# Side-chain substitutions in a minibinder against a GreA/GreB family elongation factor

The target was a GreA/GreB family elongation factor from Gammaproteobacteria, and the binder was a 68-residue miniprotein. Nothing was measured: all structures and outcomes here were computed.

Target sequence: MLSSSNSLINNSVFVSEQGFAALQEQLNTTQARYLDVCEQRRIAHELSGDGWHDNPEFNRQQQMEAFLNGEVKRLLQNLDKAKIFTIQEHARPTDKVWLGSVVEVEVTDCVTGNSHNETWEIVGHGESNAELKKLAYDVPLARAILTLQADDCSDEFMLRGQEVFITVLNLYSSRQQAGLGE

Starting design: SPSAAELSAMTDEEVVRYVEELLELARSGEMEEPRAKASLIRLHPQRGRRGRSSPEVLARIQAAIEAL

Co-folded model of the target and the binder:
């Protein structure tokens, strides 16, 4: 099915230490909300008597309960698969795009041929931040370029409704080398 | 269209046929000219950077890009 690199990425959830702590906090918060929604569903049932299945508040709470239950399960799975990685600012990977890489790419529109450059730091699951030029390793753009070397091109894929391919232009050893700041 | 792995695995004969196919599709109007050009631009580094294609074939790809 997938390359060895893709199988390894799909079997684990890579995060920074801060990302791991954020997952734990998110689980704790989501579990507390789930329990609260379950109590509110019980109260809504009490207020409606025999007709509680048709109560709009019951229906809203049931939908929220299902969503929160799904979120708790997702967070538990992510924490179970979590692997913490660390970034050494002066020794970021330059042999290929990997966790912690700072990569400059050219994005080419397959239909028009127009292109533009973007620069990203590859970060852990859930740690994207566009203002800081941080892109989680498991979003579509990052997945398309993970393991590529400088001068490699990705497969064609859909990015925000446009068919594109990505060319890796440069891999930098630090954010400062790429002009991104800290 | 071919994946990056398929482009890298082509023989030079397959590359030449692919280049000729893209040019014909563009000339017939079956493919928009900018799309054919983008496909050739993607092909060129995939064949050149690790010596996968001969200099003659790389020059053909470049000439096709310039023709579009």
């Amino acid at each position: 099915m997938l390359s060895s690199s893709n199988s390894l990425i799909n079997n684990s959830v890579f995060v920074s230490e801060q990302g791991f702590a954020a997952l734990q906090e998110q689980l704790n918060t989501t579990q507390a909300r789930y329990l609260d929604v379950c109590e509110q569903r019980r109260i809504a049932h009490e207020l409606s008597g025999d007709g509680w299945h048709d109560n709009p508040e019951f229906n809203r709470q049931q939908q929220m309960e299902a969503f929160l239950n799904g979120e708790v399960k997702r967070l538990l799975q992510n924490l179970d698969k979590a692997k913490i990685f660390t970034i050494q600012e002066h020794a970021r990977p330059t042999d290929k795009v990997w966790l912690g890489s700072v990569v400059e790419v050219e994005v080419t529109d397959c239909v028009t041929g127009n292109s533009h450059n973007e620069t990203w730091e590859i970060v852990g699951h859930g740690e994207s931040n566009a203002e800081l030029k941080k892109l989680a390793y498991d979003v579509p753009l990052a997945r398309a370029i993970l393991t590529l070397q400088a001068d490699d091109c990705s497969d064609e894929f859909m990015l925000r409704g446009q068919e594109v391919f990505i060319t890796v232009l440069n891999l930098y050893s630090s954010r400062q080398q790429a002009g991104l700041g800290e | 269209s071919p994946s990056a792995a398929e482009l890298s695995a082509m023989t030079d004969e397959e590359v030449v046929r692919y280049v000729e196919e893209l040019l014909e599709l563009a000339r017939s109007g079956e493919m928009e000219e900018p799309r054919a050009k983008a496909s050739l631009i993607r092909l060129h580094p995939q064949r050149g950077r690790r010596g996968r294609s001969s200099p003659e074939v790389l020059a053909r790809i470049q000439a096709a890009i310039e023709a579009l």

The binder's third helix lay across the target, with P34, R35 and A38 against target C110 and T112, and R35 paired with target E163. Farther along, R42 and P45 met target C153, while the loop residues R49 and R50 formed salt bridges with target D151 and D152. The binder's N-terminus hydrogen-bonded to target D155 and E156. Throughout, residues numbered above 100 are the target's, and all others are the binder's.

## Design 1: R49H

R49H was predicted to be harmless, ranking about level with the start, which was retained. Histidine gave up the salt bridge with target D151 but still packed against that residue and hydrogen-bonded to its backbone. A full positive charge therefore seemed dispensable here.

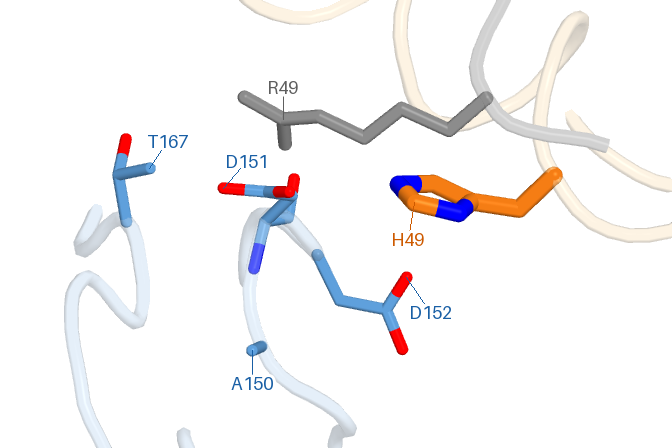
R49H near target D151 and D152, with the old side chain gray, the new one orange and target residues blue. Dashes in these pictures mark polar contacts in a single prediction; the description keeps to bonds found in a majority of the models.

## Design 2: P45D

With P45D the modelled interface deteriorated. The proline in helix 3 had rested on target C153, and the variant could not be placed reliably. A carboxylate may be unwelcome so near the acidic D151 and D152.

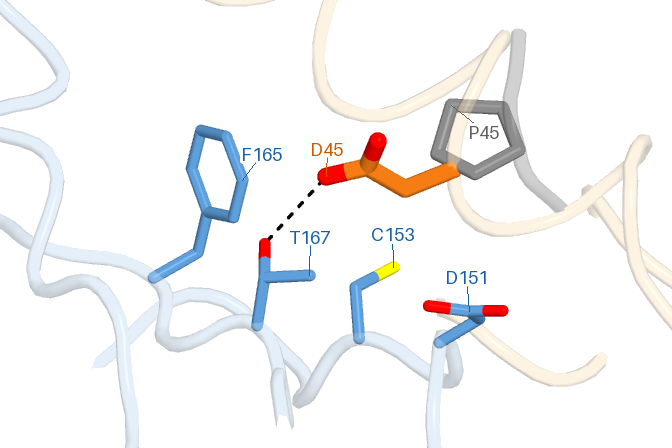
P45D beside target D151, C153, F165 and T167.

## Design 3: S1P and A38L

Together, S1P and A38L were predicted to be very harmful, leaving no dependable binding mode. S1 had hydrogen-bonded to target E156, and A38 had sat against C110. Proline lacks serine's hydroxyl and leucine needs more room than alanine, so either could have been responsible.

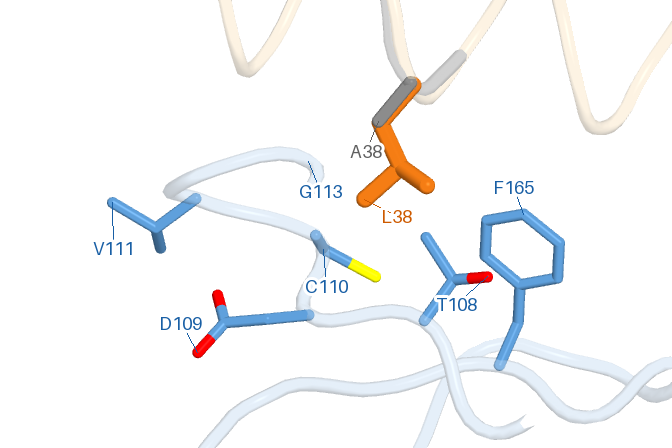
A38L, laid onto the earlier pose, near target C110, V111 and F165.

## Design 4: R49N

R49N improved the modelled interface and became the best design so far. Like histidine, asparagine lost the salt bridge but kept the packing and backbone hydrogen bond to target D151. It also added a hydrogen bond to D152, which may explain why this short amide did better.

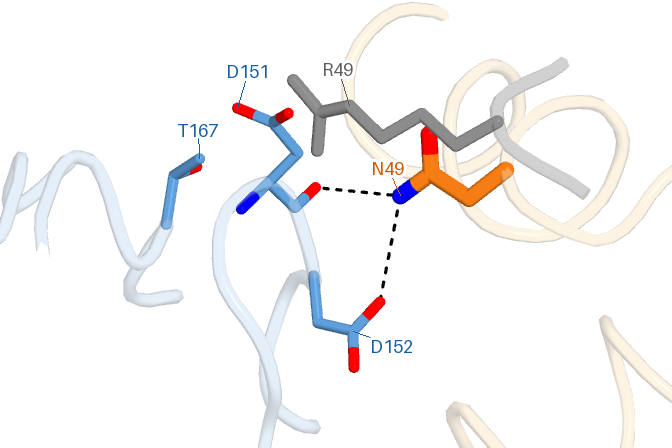
R49N beside target D151 and D152.

## Design 5: P34I and A38S

The pair P34I and A38S was predicted to be harmful, and its placement was uncertain. Near the start of helix 3, P34 had leaned on target T112, while A38 had only grazed C110 and F165. Neither the loss of the rigid ring nor the added hydroxyl could be singled out.

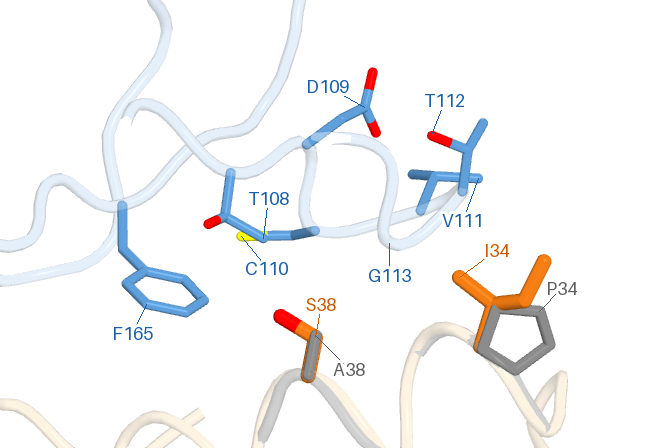
P34I and A38S, laid onto the earlier pose, near target C110, T112 and F165.

## Design 6: S1G and Q46R

The modelled interface improved with S1G and Q46R, and both were carried forward alongside N49. Glycine hydrogen-bonded to target E156 through its backbone. In helix 3, R46 kept glutamine's hydrogen bond to the C153 backbone, packed against D152 and C153, and formed a salt bridge with D152.

Elsewhere, A4 settled against S154, N49 exchanged its bond to the D151 backbone for another to the same residue, and R35 and R42 lost salt bridges with E156. Arginine plausibly suited the acidic loop, but the two substitutions were not tested separately.

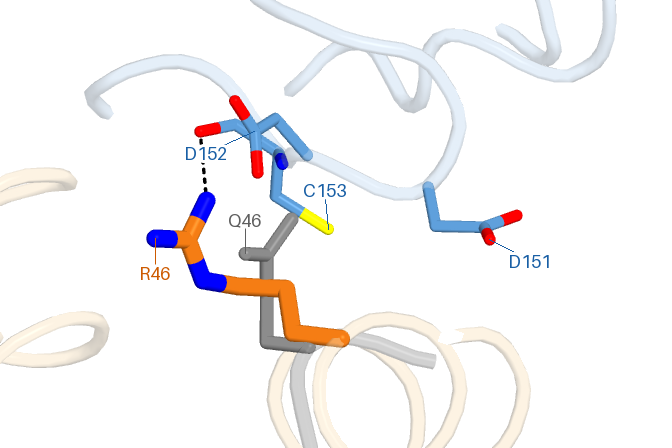
Q46R near target D151, D152 and C153, with the old binder laid onto the new pose.

## Design 7: A4W and R42M

Combining A4W with R42M made the modelled interface deteriorate sharply, with no reliable pose. A4, in helix 1, had touched target S154 and bonded to D155 through its backbone. R42 had lain across C153, E156 and F165 and hydrogen-bonded to the S154 backbone. Methionine cannot donate that bond, and tryptophan may have been too bulky.

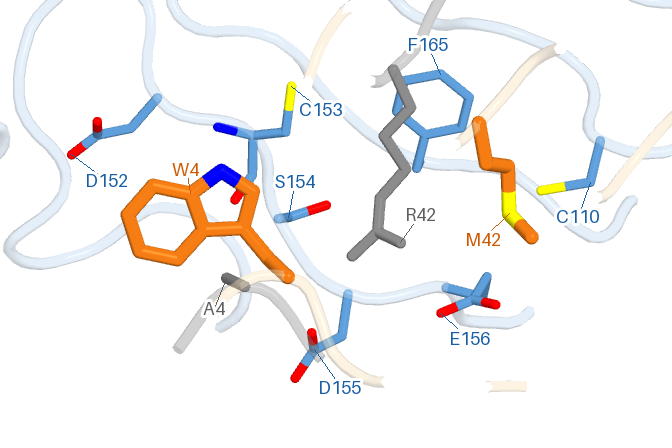
A4W and R42M near target C153, S154, D155, E156 and F165.

## Design 8: R35T and A38N

R35T with A38N was predicted to be strongly harmful, and no convincing complex emerged. Threonine has neither the reach nor the charge for R35's salt bridge with target E163. Asparagine also put a larger, polar group where A38 had met C110, so the cause remained ambiguous.

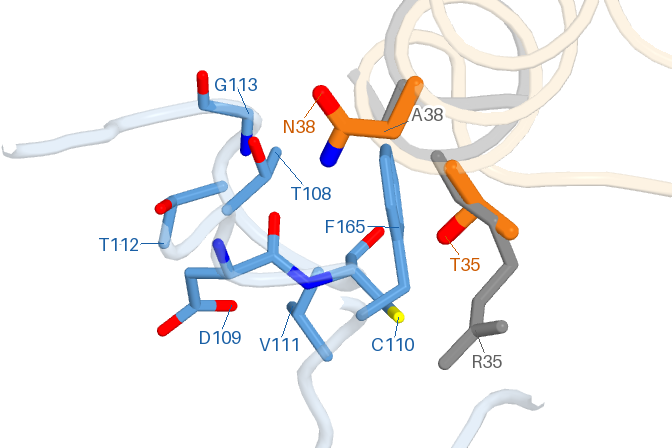
R35T and A38N, laid onto the earlier pose, near target C110, T112 and F165.

## Design 9: P34V

On its own, P34V caused a large deterioration in the modelled interface, leaving the binder without a trustworthy position. Valine is nonpolar and could in principle have replaced proline against target T112. The result suggested that the ring's shape or its restraint on the backbone mattered, consistent with design 5.

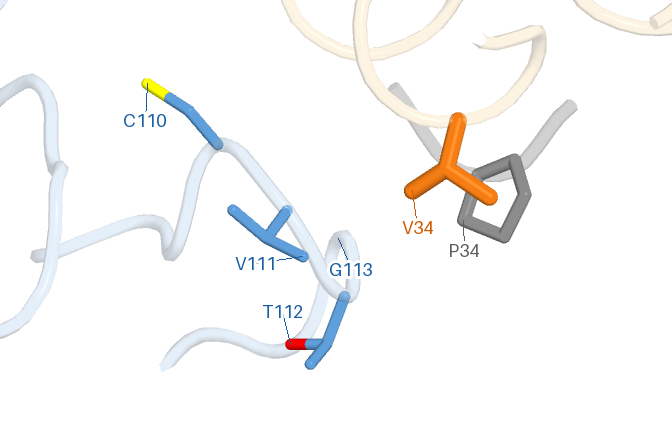
P34V beside target C110, V111, T112 and G113.

## Design 10: R42Y

R42Y was predicted to be very harmful, and docking became uncertain. A rigid aromatic ring probably could not both follow arginine's path over target C153, E156 and F165 and bond to the S154 backbone. Like methionine in design 7, tyrosine also removed a positive charge beside acidic residues.

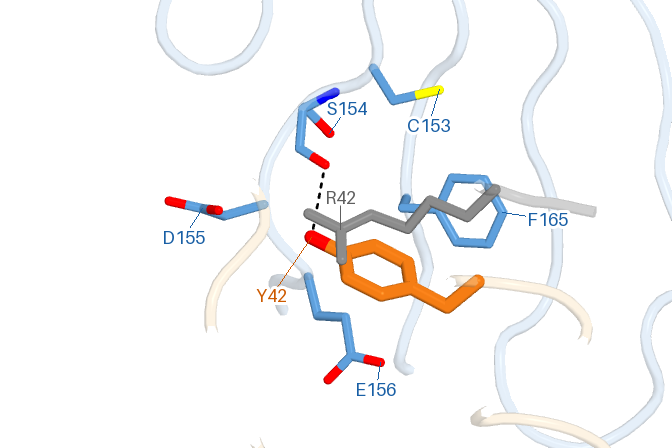
R42Y near target C153, S154, E156 and F165.

## Design 11: P34F and R46Q

Under P34F and R46Q the modelled interface deteriorated badly, with no credible pose. Returning to glutamine removed the charge that had paired with target D152, while phenylalanine replaced the proline against T112. Since P34V alone had been so costly, this result said little about position 46.

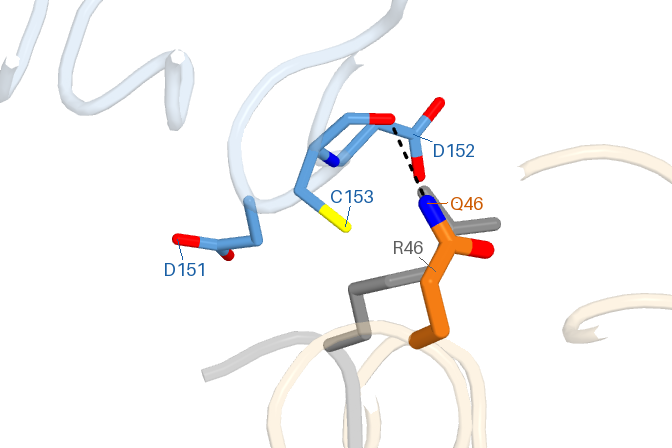
R46Q beside target D151, D152 and C153.

## Design 12: A38L and N49D

A38L and N49D together were predicted to be highly harmful, and the binder found no clear placement. N49 had packed against and hydrogen-bonded to target D151, which an aspartate would probably repel. Leucine may also have crowded C110, but it was again not tested alone.

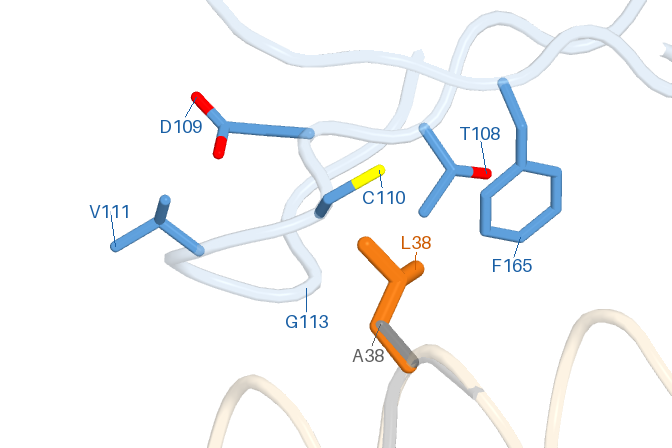
A38L, laid onto the earlier pose, near target C110, V111 and F165.

## Design 13: A38D

A38D was predicted to be harmless, ranking close to the best design so far without replacing it. However, the binder adopted a different pose, in which D38 had no consistent contact with the target. This did not show that aspartate fitted alanine's place against C110, and the contacts did not explain the level result.

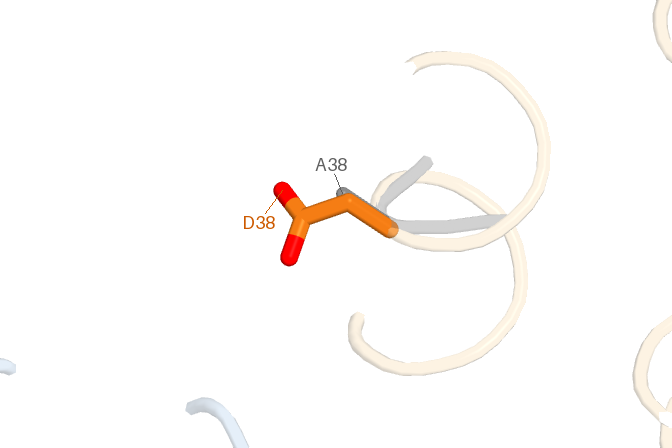
A38D, with the old binder laid onto the new pose and no target residue close enough to be drawn.

## Design 14: G1D

The modelled interface deteriorated greatly with G1D, and the pose became unreliable. G1 had hydrogen-bonded through its backbone to target E156. Placing another carboxylate beside that glutamate probably introduced repulsion, which neither serine nor glycine would have caused.

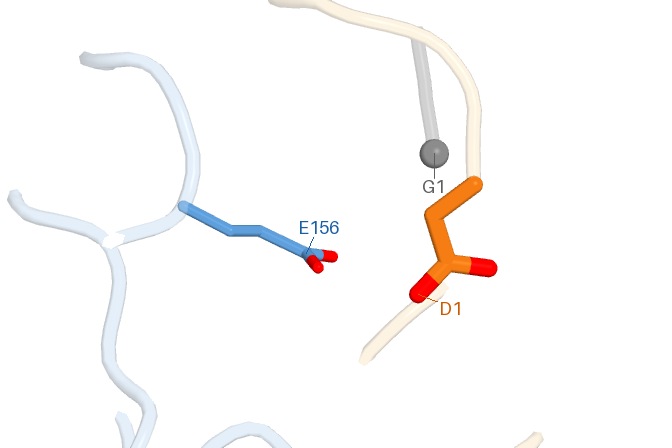
G1D beside target E156.

## Design 15: S3L and A38Q

S3L plus A38Q was predicted to be severely harmful, giving no well-defined complex. S3, in the N-terminal loop, had only brushed target D155, and A38 had packed against C110. Leucine offers little to an aspartate and glutamine may have been too long, but their effects could not be separated.

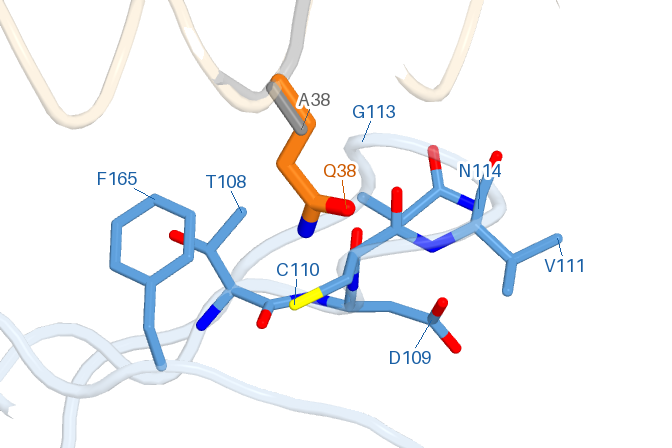
A38Q, laid onto the earlier pose, near target C110, V111 and F165.

## Design 16: A4Q and P45V

A4Q and P45V were predicted to be helpful, and both were kept in the new best design so far. Q4 preserved alanine's backbone bond to target D155, extended its packing from S154 to C153 and D155, and hydrogen-bonded to the C153 backbone. Whereas P45 had by then only skimmed D151 and T167, V45 packed against D152, C153 and T167.

R42 regained its salt bridge with E156, and N49 returned to the D151 backbone and packed against D152. R46 lost its bond to the C153 backbone, and R50 its salt bridge with D152. Closer packing from both sides of C153 may have outweighed those losses, though neither substitution was isolated.

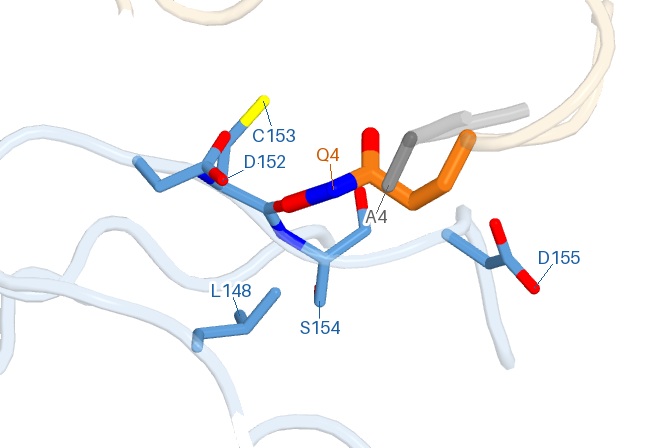
A4Q near target C153, S154 and D155.

## Design 17: S39E

With S39E the modelled interface deteriorated steeply, and no reliable pose remained. S39, in helix 3, had made only glancing contact with target E156. A longer, negative side chain probably repelled that glutamate and may have disturbed its pairing with R42.

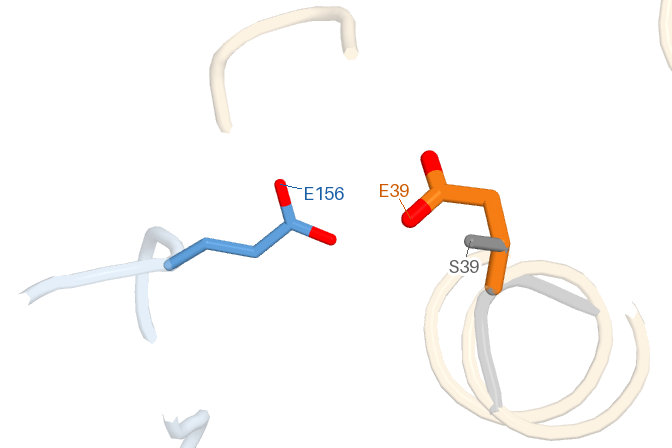
S39E, laid onto the earlier pose, beside target E156.

## The final design and the target's preferences

Design 16 was the best overall, carrying S1G, A4Q, P45V, Q46R and R49N. Its interface was predicted with confidence, and it ranked far above the start.

Final design: GPSQAELSAMTDEEVVRYVEELLELARSGEMEEPRAKASLIRLHVRRGNRGRSSPEVLARIQAAIEAL

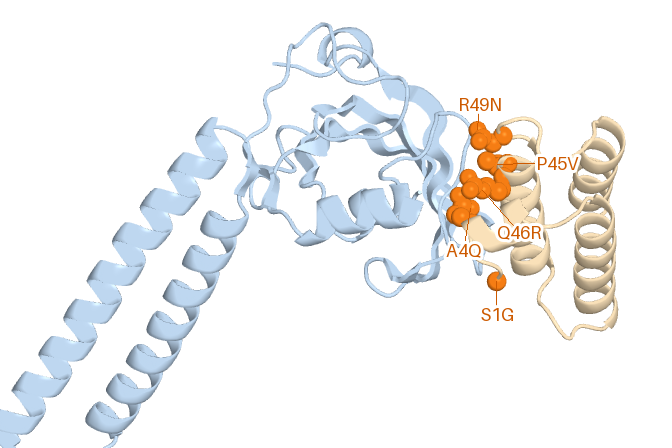
The final complex, with the target pale blue, the binder pale orange and the side chains that differ from the start as orange spheres.

The predictions favored a binder that enclosed the target's acidic D151–E156 loop. Helix 3 carried most of the interface, with arginine at 42 against C153, E156 and F165, arginine at 46 paired with D152, and nonpolar valine at 45 against C153 and T167. A neutral amide at 49 bonded to the D151 backbone, while glycine at 1 and glutamine at 4 held the loop from the N-terminus. The choices at 1, 4, 45 and 46 were favored only as parts of pairs.

At the other end of helix 3, the predictions favored keeping proline at 34 against T112. Arginine at 35, paired with E163, and a small alanine at 38 against C110 also remained, on less direct evidence. The changes they most clearly disfavored were acidic side chains at 1, 39 and 45, valine at 34 and tyrosine at 42.